# Editing an antibody against a Chlamydiia DUF5659 protein

Target, a DUF5659 domain-containing protein from Chlamydiia: MKNDFKIIISSDLDYEDLCAEIYFDNQFVAILTQEKGFENLLIEIYPPENKKSWLFKFSEFENILKKAKEKLWEMQKK

Starting antibody Fv: VH: EVQLVESGGGLVQPGGSLRLSCAASGFTILDSPMHWVRQSPGKGLEWVARIRLDGSIIRYADSVKGRFTISADTSKNTAYLQMNSLRAEDTAIYYCSREYPYPPGVLDYWGQGTLVTVSS VL: DIQMTQSPILLSASVGDRVTITCRASQDIDILLAWYQQRTNGSPRLLIYSAILLHSGVPSRFSGSRSGTDFTLTISSLQPEDEADYYCQQTYKKPLTFGAGTKVEIK

The predicted pose of the binder on its target:
């Protein structure tokens, strides 16, 4: 078990623009969407399946959010 | 207990129409996207259509676009598939299924299916 | 469209055997793959999602793994009730696509 975050850039089934999906150990955590433009990113955060809440190290979660935003920009350069 | 029950299948000539129903219980179709998936000996499992009522998002496979219409009646907790201009290649068992919350596209509950036969 | 290629088409094994089924995606789909079981005269049943996560109520003898675009479903000790067809499905993008299936028979 790696206890790792993963970022997947894709067009979600619901959205027209590219999204950044965040996974932790293959379980979905959150999605960054840009339907109102990259400058107005929204994040939707989902609970874990078998627990009441996620427990992450603060610096690791902060870093993955930053990386997700950067990767989303990189994949759709303006 | 989650249950999905399809109905409305039958024998129809090419060019004909059928309307399939998918009655859901144990959850509300307002909370979960609903799918139609068909299964035939020649093509196996083939995704057909998806409806997400929250946001009115509807998607179709290219092979049925323009001929099939997915819809829902929330008061009956029922999804529908209107199939027009039916072709022999549409012959299959039609399943409805419920989408798992995330990731999208994972189908956690399926009905028992209803057979559609298109034959001249 | 993303093609999902399953192998073998047919697998015959004895109760207690370790069974492995393979599914290959025609392009990178990351972890976004599900496995389904379909018994004779039954409907598909979700076993695994996100390549490795076991769906609630599925026996622990089932497991999934990924190496690049190659995905594997393993049954660690085959039971009589595991006689079924098994399908993989990518959930990465529209249209959602399935493998052609693997039939597992009990000798």
């Amino acid at each position: 078990m790696k206890n790792d975050f993963k970022i997947i850039i894709s067009s979600d089934l619901d959205y027209e623009d590219l999204c950044a999906e965040i996974y932790f150990d293959n379980q979905f955590v959150a999605i960054l969407t840009q339907e109102k433009g990259f400058e107005n990113l929204l994040i939707e955060i989902y609970p874990p399946e078998n627990k009441k809440s996620w427990l992450f190290k603060f610096s690791e979660f902060e870093n993955i959010l930053k990386k997700a935003k950067e990767k989303l920009w990189e994949m759709q350069k303006k | 207990e989650v249950q999905l029950v399809e109905s409305g299948g039958g024998l129809v000539q090419p060019g004909g129409s059928l309307r399939l129903s998918c009655a859901a219980s144990g959850f509300t179709i307002l909370d979960s996207p609903m799918h139609w998936v068909r299964q035939s000996p020649g093509k196996g499992l083939e995704w057909v259509a998806r409806i997400r009522l929250d946001g009115s998002i509807i998607r179709y496979a290219d092979s049925v676009k323009g001929r099939f219409t997915i819809s829902a009646d929330t008061s009956k907790n029922t999804a529908y598939l209107q199939m027009n201009s039916l072709r022999a290649e549409d012959t299959a068992i039609y399943y409805c299924s419920r989408e798992y919350p995330y990731p999208p596209g994972v189908l956690d509950y399926w009905g028992q299916g209803t057979l559609v036969t298109v034959s001249s | 469209d993303i093609q999902m290629t399953q192998s073998p088409i047919l697998l015959s094994a004895s109760v207690g055997d370790r069974v492995t089924i393979t599914c290959r995606a025609s392009q990178d789909i990351d972890i976004l793959l599900a496995w389904y079981q379909q018994r004779t005269n039954g409907s598909p049943r979700l076993l695994i999602y996100s390549a490795i996560l076991l769906h609630s109520g599925v026996p622990s003898r089932f497991s999934g793994s990924r190496s690049g675009t190659d995905f594997t479903l393993t049954i660690s000790s085959l039971q009589p009730e595991d006689e079924a067809d098994y399908y993989c499905q990518q959930t990465y993008k529209k249209p959602l696509t399935f493998g052609a299936g693997t039939k597992v028979e009990i000798k």

The site spans target strands bearing Ile8, Tyr23 and Phe28, and loops carrying Leu13, Asn26 and acidic residues such as Asp14 and Glu49. Antibody residues are marked heavy or light, and numbering runs sequentially along each chain. All structures here are modeled, so every effect on binding is a prediction rather than a measurement.

## Heavy p.Ser56Gly, p.Ile57Val; light p.Leu32Ala, p.His55Phe

Q: How do these four edits affect the starting design?

A: Predicted binding is greatly reduced, and the start remains the running best. Originally, heavy Ile57 rests against target Asp14 and light Leu32 against target Ile8 and Tyr23, while the other two positions have no stable contact. The candidate cannot be placed reliably on the target, and no single edit can be blamed.

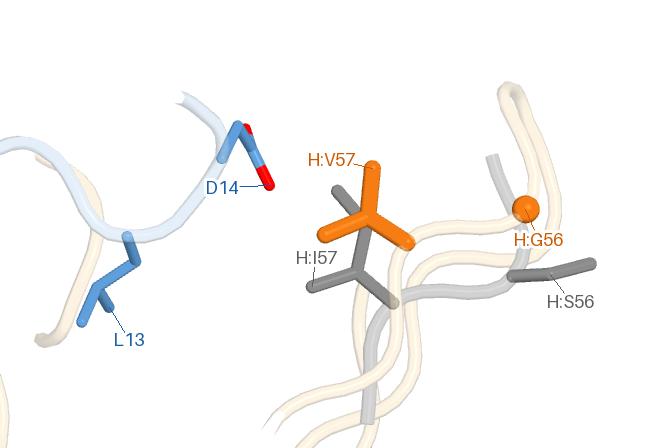
Heavy p.Ile57Val and p.Ser56Gly near target Leu13 and Asp14, with old side chains gray, new ones orange and target residues blue. In every panel, a dashed line is a polar contact in that particular model; a bond that most other predictions lack is treated as absent in the text.

## Heavy p.Gly105Asn

Q: What happens when this CDR-H3 glycine becomes asparagine?

A: Predicted binding is improved, and the edit is carried forward. Heavy Gly105 only grazes target Leu13, and the asparagine finds no steady partner. Elsewhere, light Lys93 and Lys94 gain contacts with target Asp12, while heavy Arg59 loses its salt bridge to target Glu16. The benefit may be indirect, perhaps through a less flexible loop.

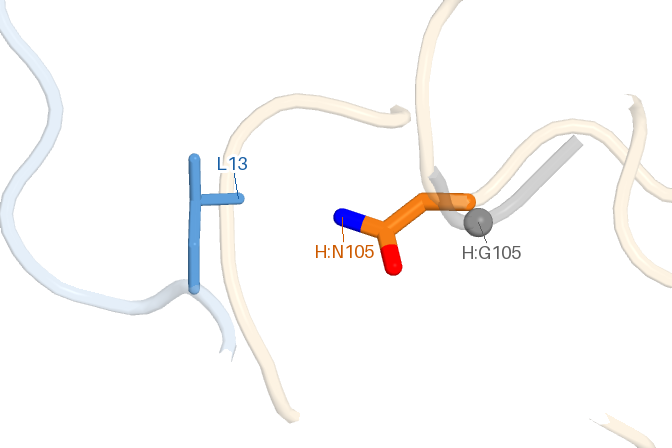
Heavy p.Gly105Asn with target Leu13.

## Heavy p.Gly55Lys, p.Ile57Val; light p.Lys93Asn

Q: How does this combination in CDR-H2 and CDR-L3 fare?

A: It scores above the running best and replaces it. Unlike the glycine, heavy Lys55 reaches the target, lying against Tyr15 and forming a salt bridge with Glu35. Heavy Val57 keeps the contact with target Asp14, while light Asn93 largely withdraws from target Asp12. The new charge pair plausibly helps, although its effect is not isolated.

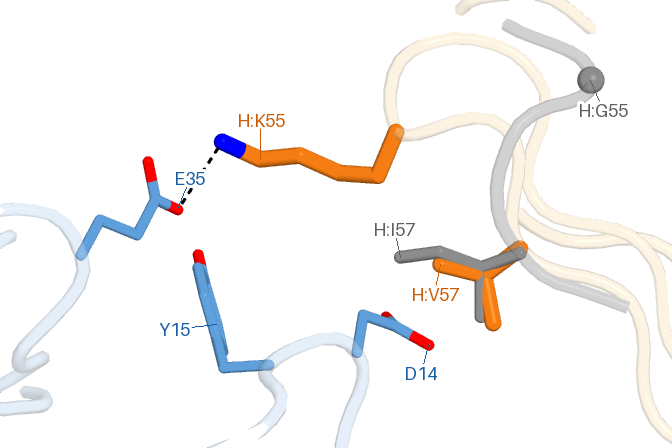
Heavy p.Gly55Lys and p.Ile57Val with target Asp14, Tyr15 and Glu35, the old binder overlaid on the new pose.

## Heavy p.Val57Ile; light p.Ile31Met, p.Leu53Lys

Q: What if heavy Ile57 returns alongside two light-chain edits?

A: The candidate is strongly disfavored by the calculation and is dropped. In the running best, heavy Val57 meets target Asp14, light Ile31 meets target Lys6, Tyr23 and Asn26, and light Leu53 meets target Asn26 and Gln27. No dependable binding arrangement emerges afterward. Since earlier designs accommodate heavy Ile57, the light-chain edits are the likelier cause.

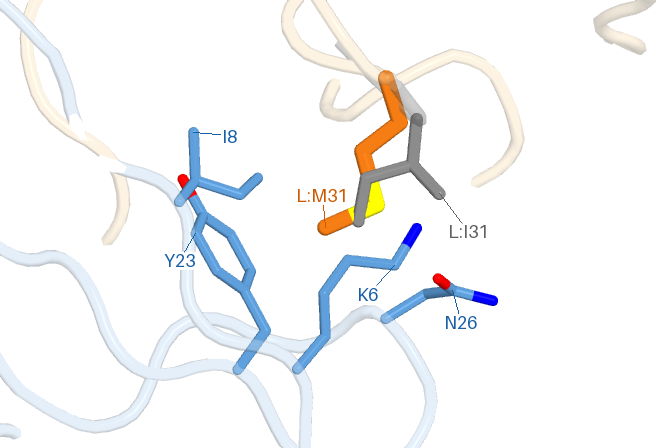
Light p.Ile31Met with target Lys6, Ile8, Tyr23 and Asn26.

## Light p.Leu32Ala

Q: What does shortening this CDR-L1 leucine do on its own?

A: Predicted binding is reduced, so leucine stays. Light Leu32 covers target Ile8 and Tyr23, whereas alanine holds no lasting contact. The smaller side chain probably leaves this hydrophobic patch poorly covered.

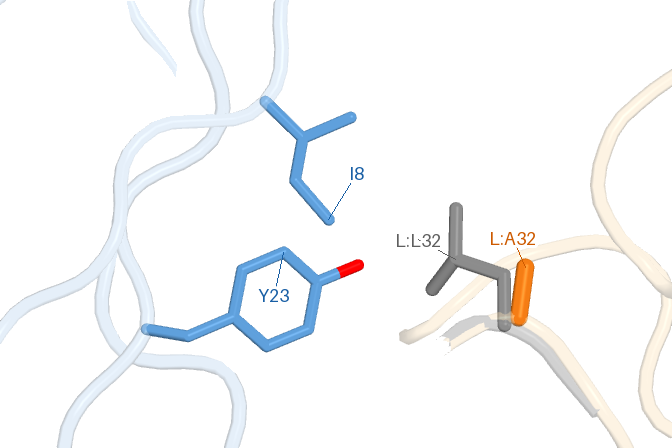
Light p.Leu32Ala with target Ile8 and Tyr23.

## Heavy p.Arg50Leu; light p.Asp30Leu, p.Ile52Met

Q: What follows when two charged residues become leucine and an isoleucine becomes methionine?

A: The set is predicted to be severely damaging and is discarded. Beforehand, heavy Arg50 pairs with target Asp14, light Asp30 pairs with target Lys6, and light Ile52 touches target Met1 and Asn26. Leucine can form neither salt bridge, which may contribute, but the new complex is too uncertain to interpret.

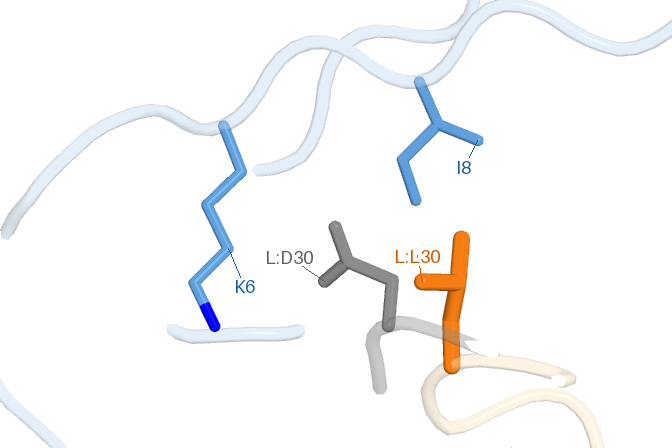
Light p.Asp30Leu with target Lys6 and Ile8.

## Heavy p.Pro103Gln; light p.Asp30Ser, p.Ile52Asn, p.Leu53Thr

Q: How do four neutral polar replacements compare?

A: Predicted binding is essentially unchanged, and the running best stands. Heavy Gln103 keeps the proline's contact with target Phe28 but not Tyr23. Light Ser30 loses the salt bridge to target Lys6, and light Asn52 and Thr53 merely brush target Asn26. New contacts elsewhere, including heavy Trp47 and Arg50 against target Leu13, may offset these losses.

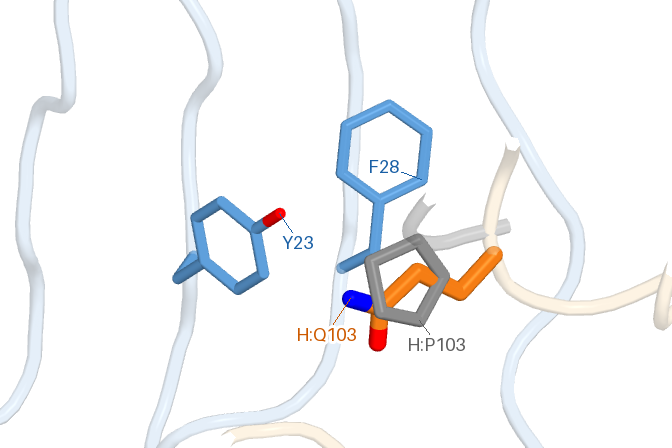
Heavy p.Pro103Gln with target Tyr23 and Phe28.

## Light p.Leu32Asn

Q: What about a polar side chain of roughly leucine's size?

A: It is computed to be highly unfavorable and is not kept. The antibody adopts a different pose, with light Asn32 hydrogen-bonding to the backbone of target Ile9 instead of covering Ile8 and Tyr23. Together with the alanine result, this suggests that the position needs both bulk and hydrophobicity.

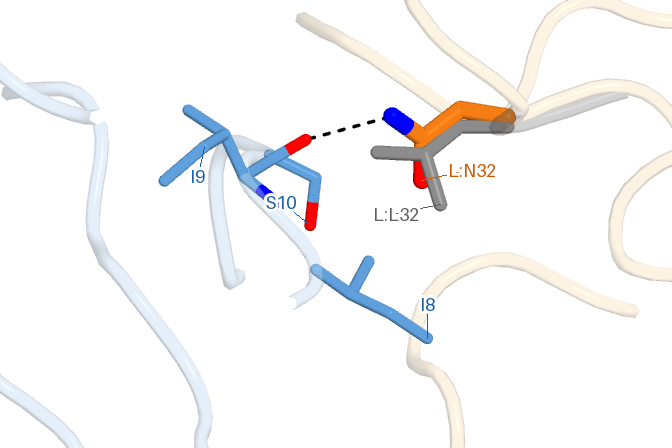
Light p.Leu32Asn with target Ile8, Ile9 and Ser10, the old binder overlaid on the new pose.

## Heavy p.Pro103Lys; light p.Leu33Val, p.Ala51Glu, p.Tyr92Lys

Q: What comes of editing these four loops together?

A: The combination is predicted to be advantageous and becomes the running best. Heavy Lys103 preserves contact with target Tyr23 and Phe28 and adds a hydrogen bond to that tyrosine. Where light Tyr92 skims target Ile8 and Ile9, its replacement settles against target Ser10 and bonds backbone to backbone with Ser11. Light positions 33 and 51 make little or no contact either way. The added hydrogen bonds may explain the gain, but credit cannot be divided.

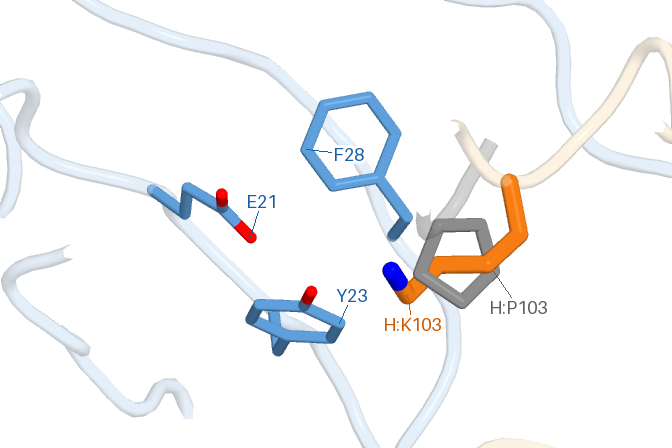
Heavy p.Pro103Lys with target Glu21, Tyr23 and Phe28.

## Heavy p.Arg52Asn

Q: How does asparagine compare with this CDR-H2 arginine?

A: Asparagine is favored by the calculation and is carried forward. Heavy Arg52 forms salt bridges with target Asp14 and Glu44, while its replacement hydrogen-bonds to that aspartate. Meanwhile, heavy Lys55 gains a salt bridge to target Asp14 and lies against Tyr15. A shorter, neutral neighbor may give the lysine room and ease crowding of positive charges.

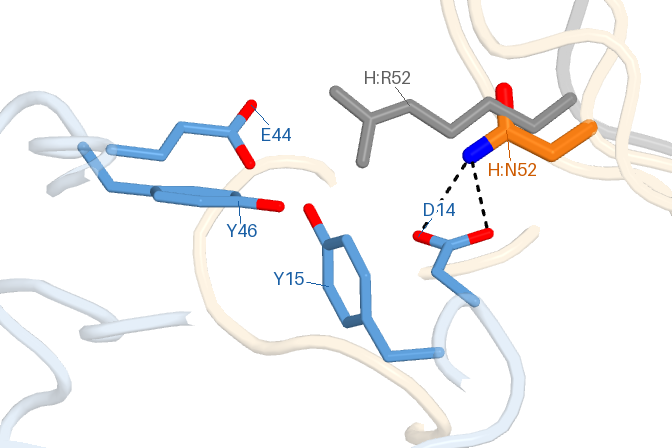
Heavy p.Arg52Asn with target Asp14, Tyr15, Glu44 and Tyr46.

## Light p.Leu53Tyr

Q: What does an aromatic side chain do at this CDR-L2 position?

A: The candidate scores below the running best and is set aside. Light Tyr53 retains leucine's contacts with target Asn26 and Gln27 and adds a hydrogen bond to the target Asp25 backbone. However, heavy Lys103 loses its hydrogen bond to target Tyr23, and light Ser50 loses one to target Asn26. The larger ring may shift the surrounding interface.

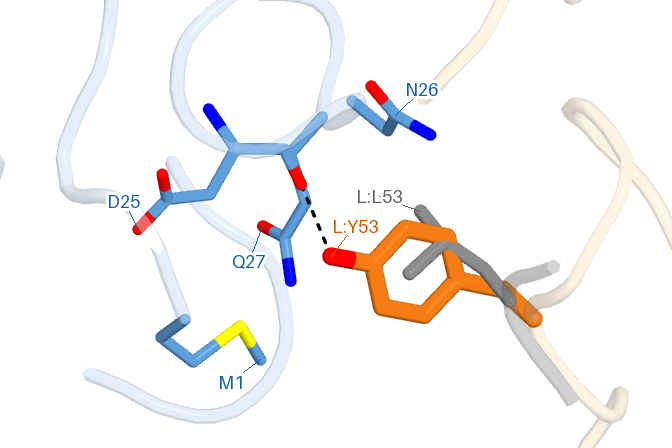
Light p.Leu53Tyr with target Met1, Asp25, Asn26 and Gln27.

## Heavy p.Tyr102Phe

Q: What is the effect of removing this CDR-H3 hydroxyl?

A: The edit is predicted to be tolerated, with no clear gain, so tyrosine stays. Both rings lie along target Pro47, Pro48 and Glu49, suggesting that the hydroxyl adds little.

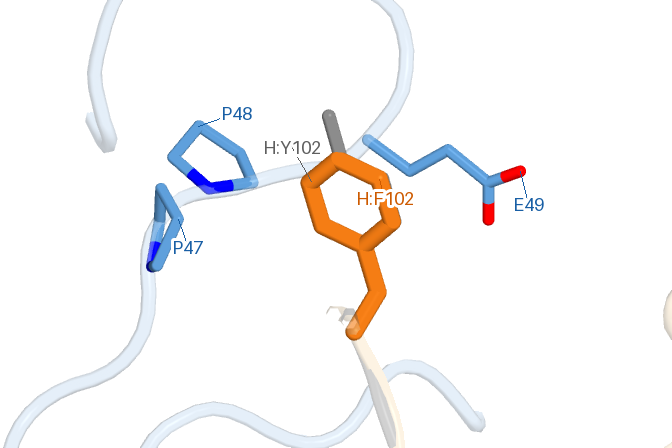
Heavy p.Tyr102Phe with target Pro47, Pro48 and Glu49.

## Heavy p.Arg59Asn; light p.Leu32Pro, p.Leu53Phe

Q: Where do these three edits place the candidate?

A: It scores below the running best, and none is retained. Heavy Asn59 still holds target Leu13 but lacks arginine's salt bridge to target Glu16. Light Pro32 touches target Ile8 but no longer Tyr23, while light Phe53 preserves the contacts with target Asn26 and Gln27. Lost charge pairing, thinner hydrophobic cover and the bulkier ring could each contribute.

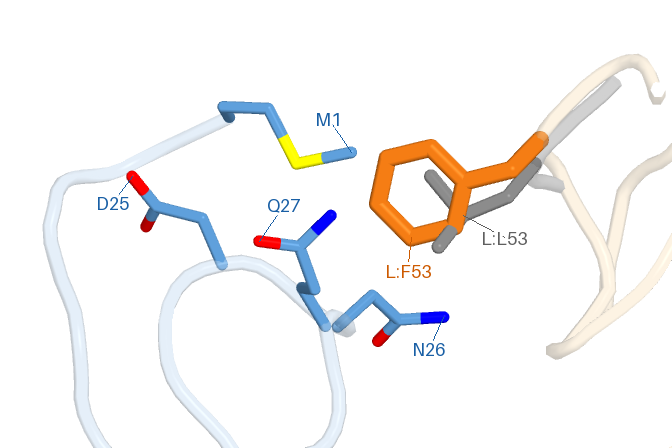
Light p.Leu53Phe with target Met1, Asp25, Asn26 and Gln27.

## Heavy p.Tyr102Gly

Q: What if this tyrosine becomes glycine?

A: The edit is computed to be unfavorable, and tyrosine remains. Contact with target Pro47, Pro48 and Glu49 gives way to glancing touches on target Phe28 and Tyr46. Heavy Lys103 also leaves target Tyr23 and pairs with Glu49. Given the phenylalanine result, the ring appears to be the useful part.

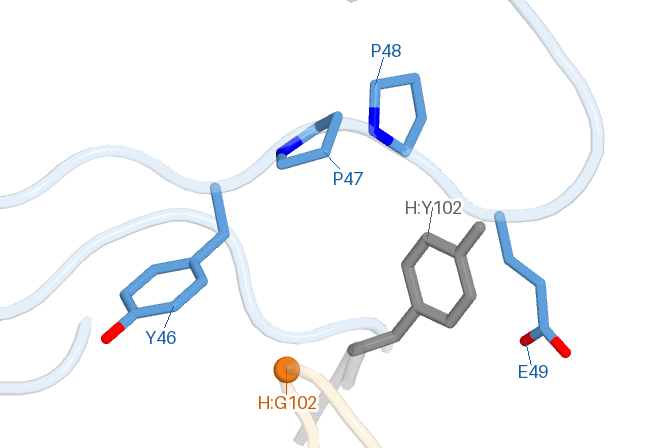
Heavy p.Tyr102Gly with target Tyr46, Pro47, Pro48 and Glu49.

## Heavy p.Arg50Asn

Q: How does an arginine-to-asparagine edit fare here?

A: Predicted binding is reduced, so arginine is kept. Heavy Arg50 leans on target Leu13 and forms a salt bridge with target Asp14, which asparagine scarcely reaches. Heavy Asn52 also loses its hydrogen bond to that aspartate. Arginine's length and charge probably help organize this cluster.

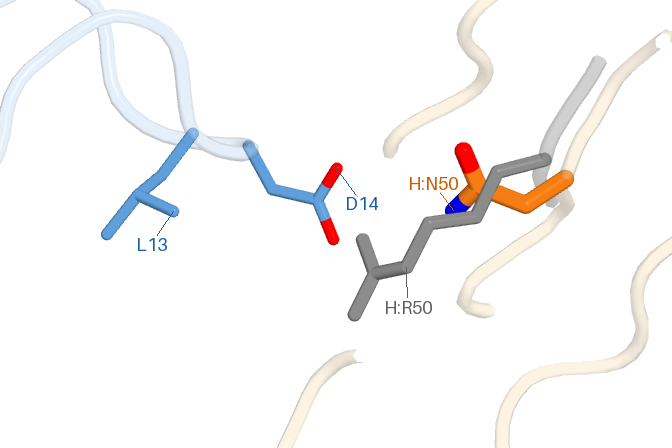
Heavy p.Arg50Asn with target Leu13 and Asp14.

## The resulting design

The overall best is the candidate that introduces heavy p.Arg52Asn, and its predicted binding is greatly improved over the start. It also carries heavy p.Gly55Lys, p.Ile57Val, p.Pro103Lys and p.Gly105Asn, and light p.Leu33Val, p.Ala51Glu, p.Tyr92Lys and p.Lys93Asn.

Final sequence: VH: EVQLVESGGGLVQPGGSLRLSCAASGFTILDSPMHWVRQSPGKGLEWVARINLDKSVIRYADSVKGRFTISADTSKNTAYLQMNSLRAEDTAIYYCSREYPYKPNVLDYWGQGTLVTVSS VL: DIQMTQSPILLSASVGDRVTITCRASQDIDILVAWYQQRTNGSPRLLIYSEILLHSGVPSRFSGSRSGTDFTLTISSLQPEDEADYYCQQTKNKPLTFGAGTKVEIK

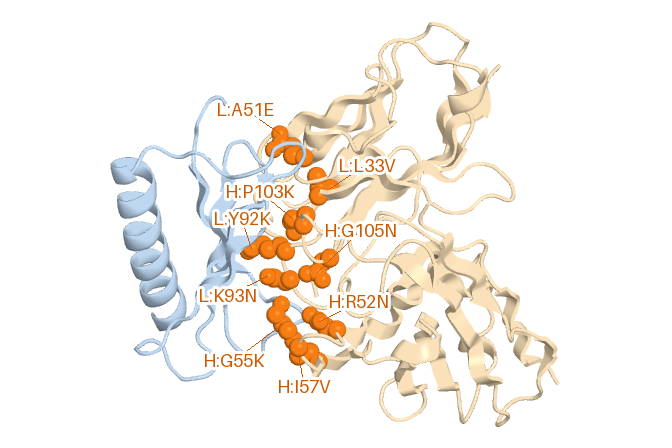
The final complex, with the target pale blue, the binder pale orange and side chains that differ from the start as orange spheres.

## What this target wants from a binder

Around target Leu13 and Asp14, the predictions favor well-placed positive charges and hydrogen-bond donors: arginine at heavy 50 but the shorter asparagine at heavy 52, accompanied by heavy Lys55. They also favor a sizeable hydrophobic residue at light 32 over target Ile8 and Tyr23, and an aromatic ring at heavy 102 along target Pro47 to Glu49. Heavy Lys103 at target Tyr23 and light Lys92 at target Ser11 belong to the favored interface, though they are supported only as part of a group.

The calculations argue against shrinking light Leu32 or making it polar, removing the ring at heavy 102, giving up heavy Arg50, and placing tyrosine at light 53. An added hydrogen bond is not enough to improve predicted binding when the surrounding fit suffers.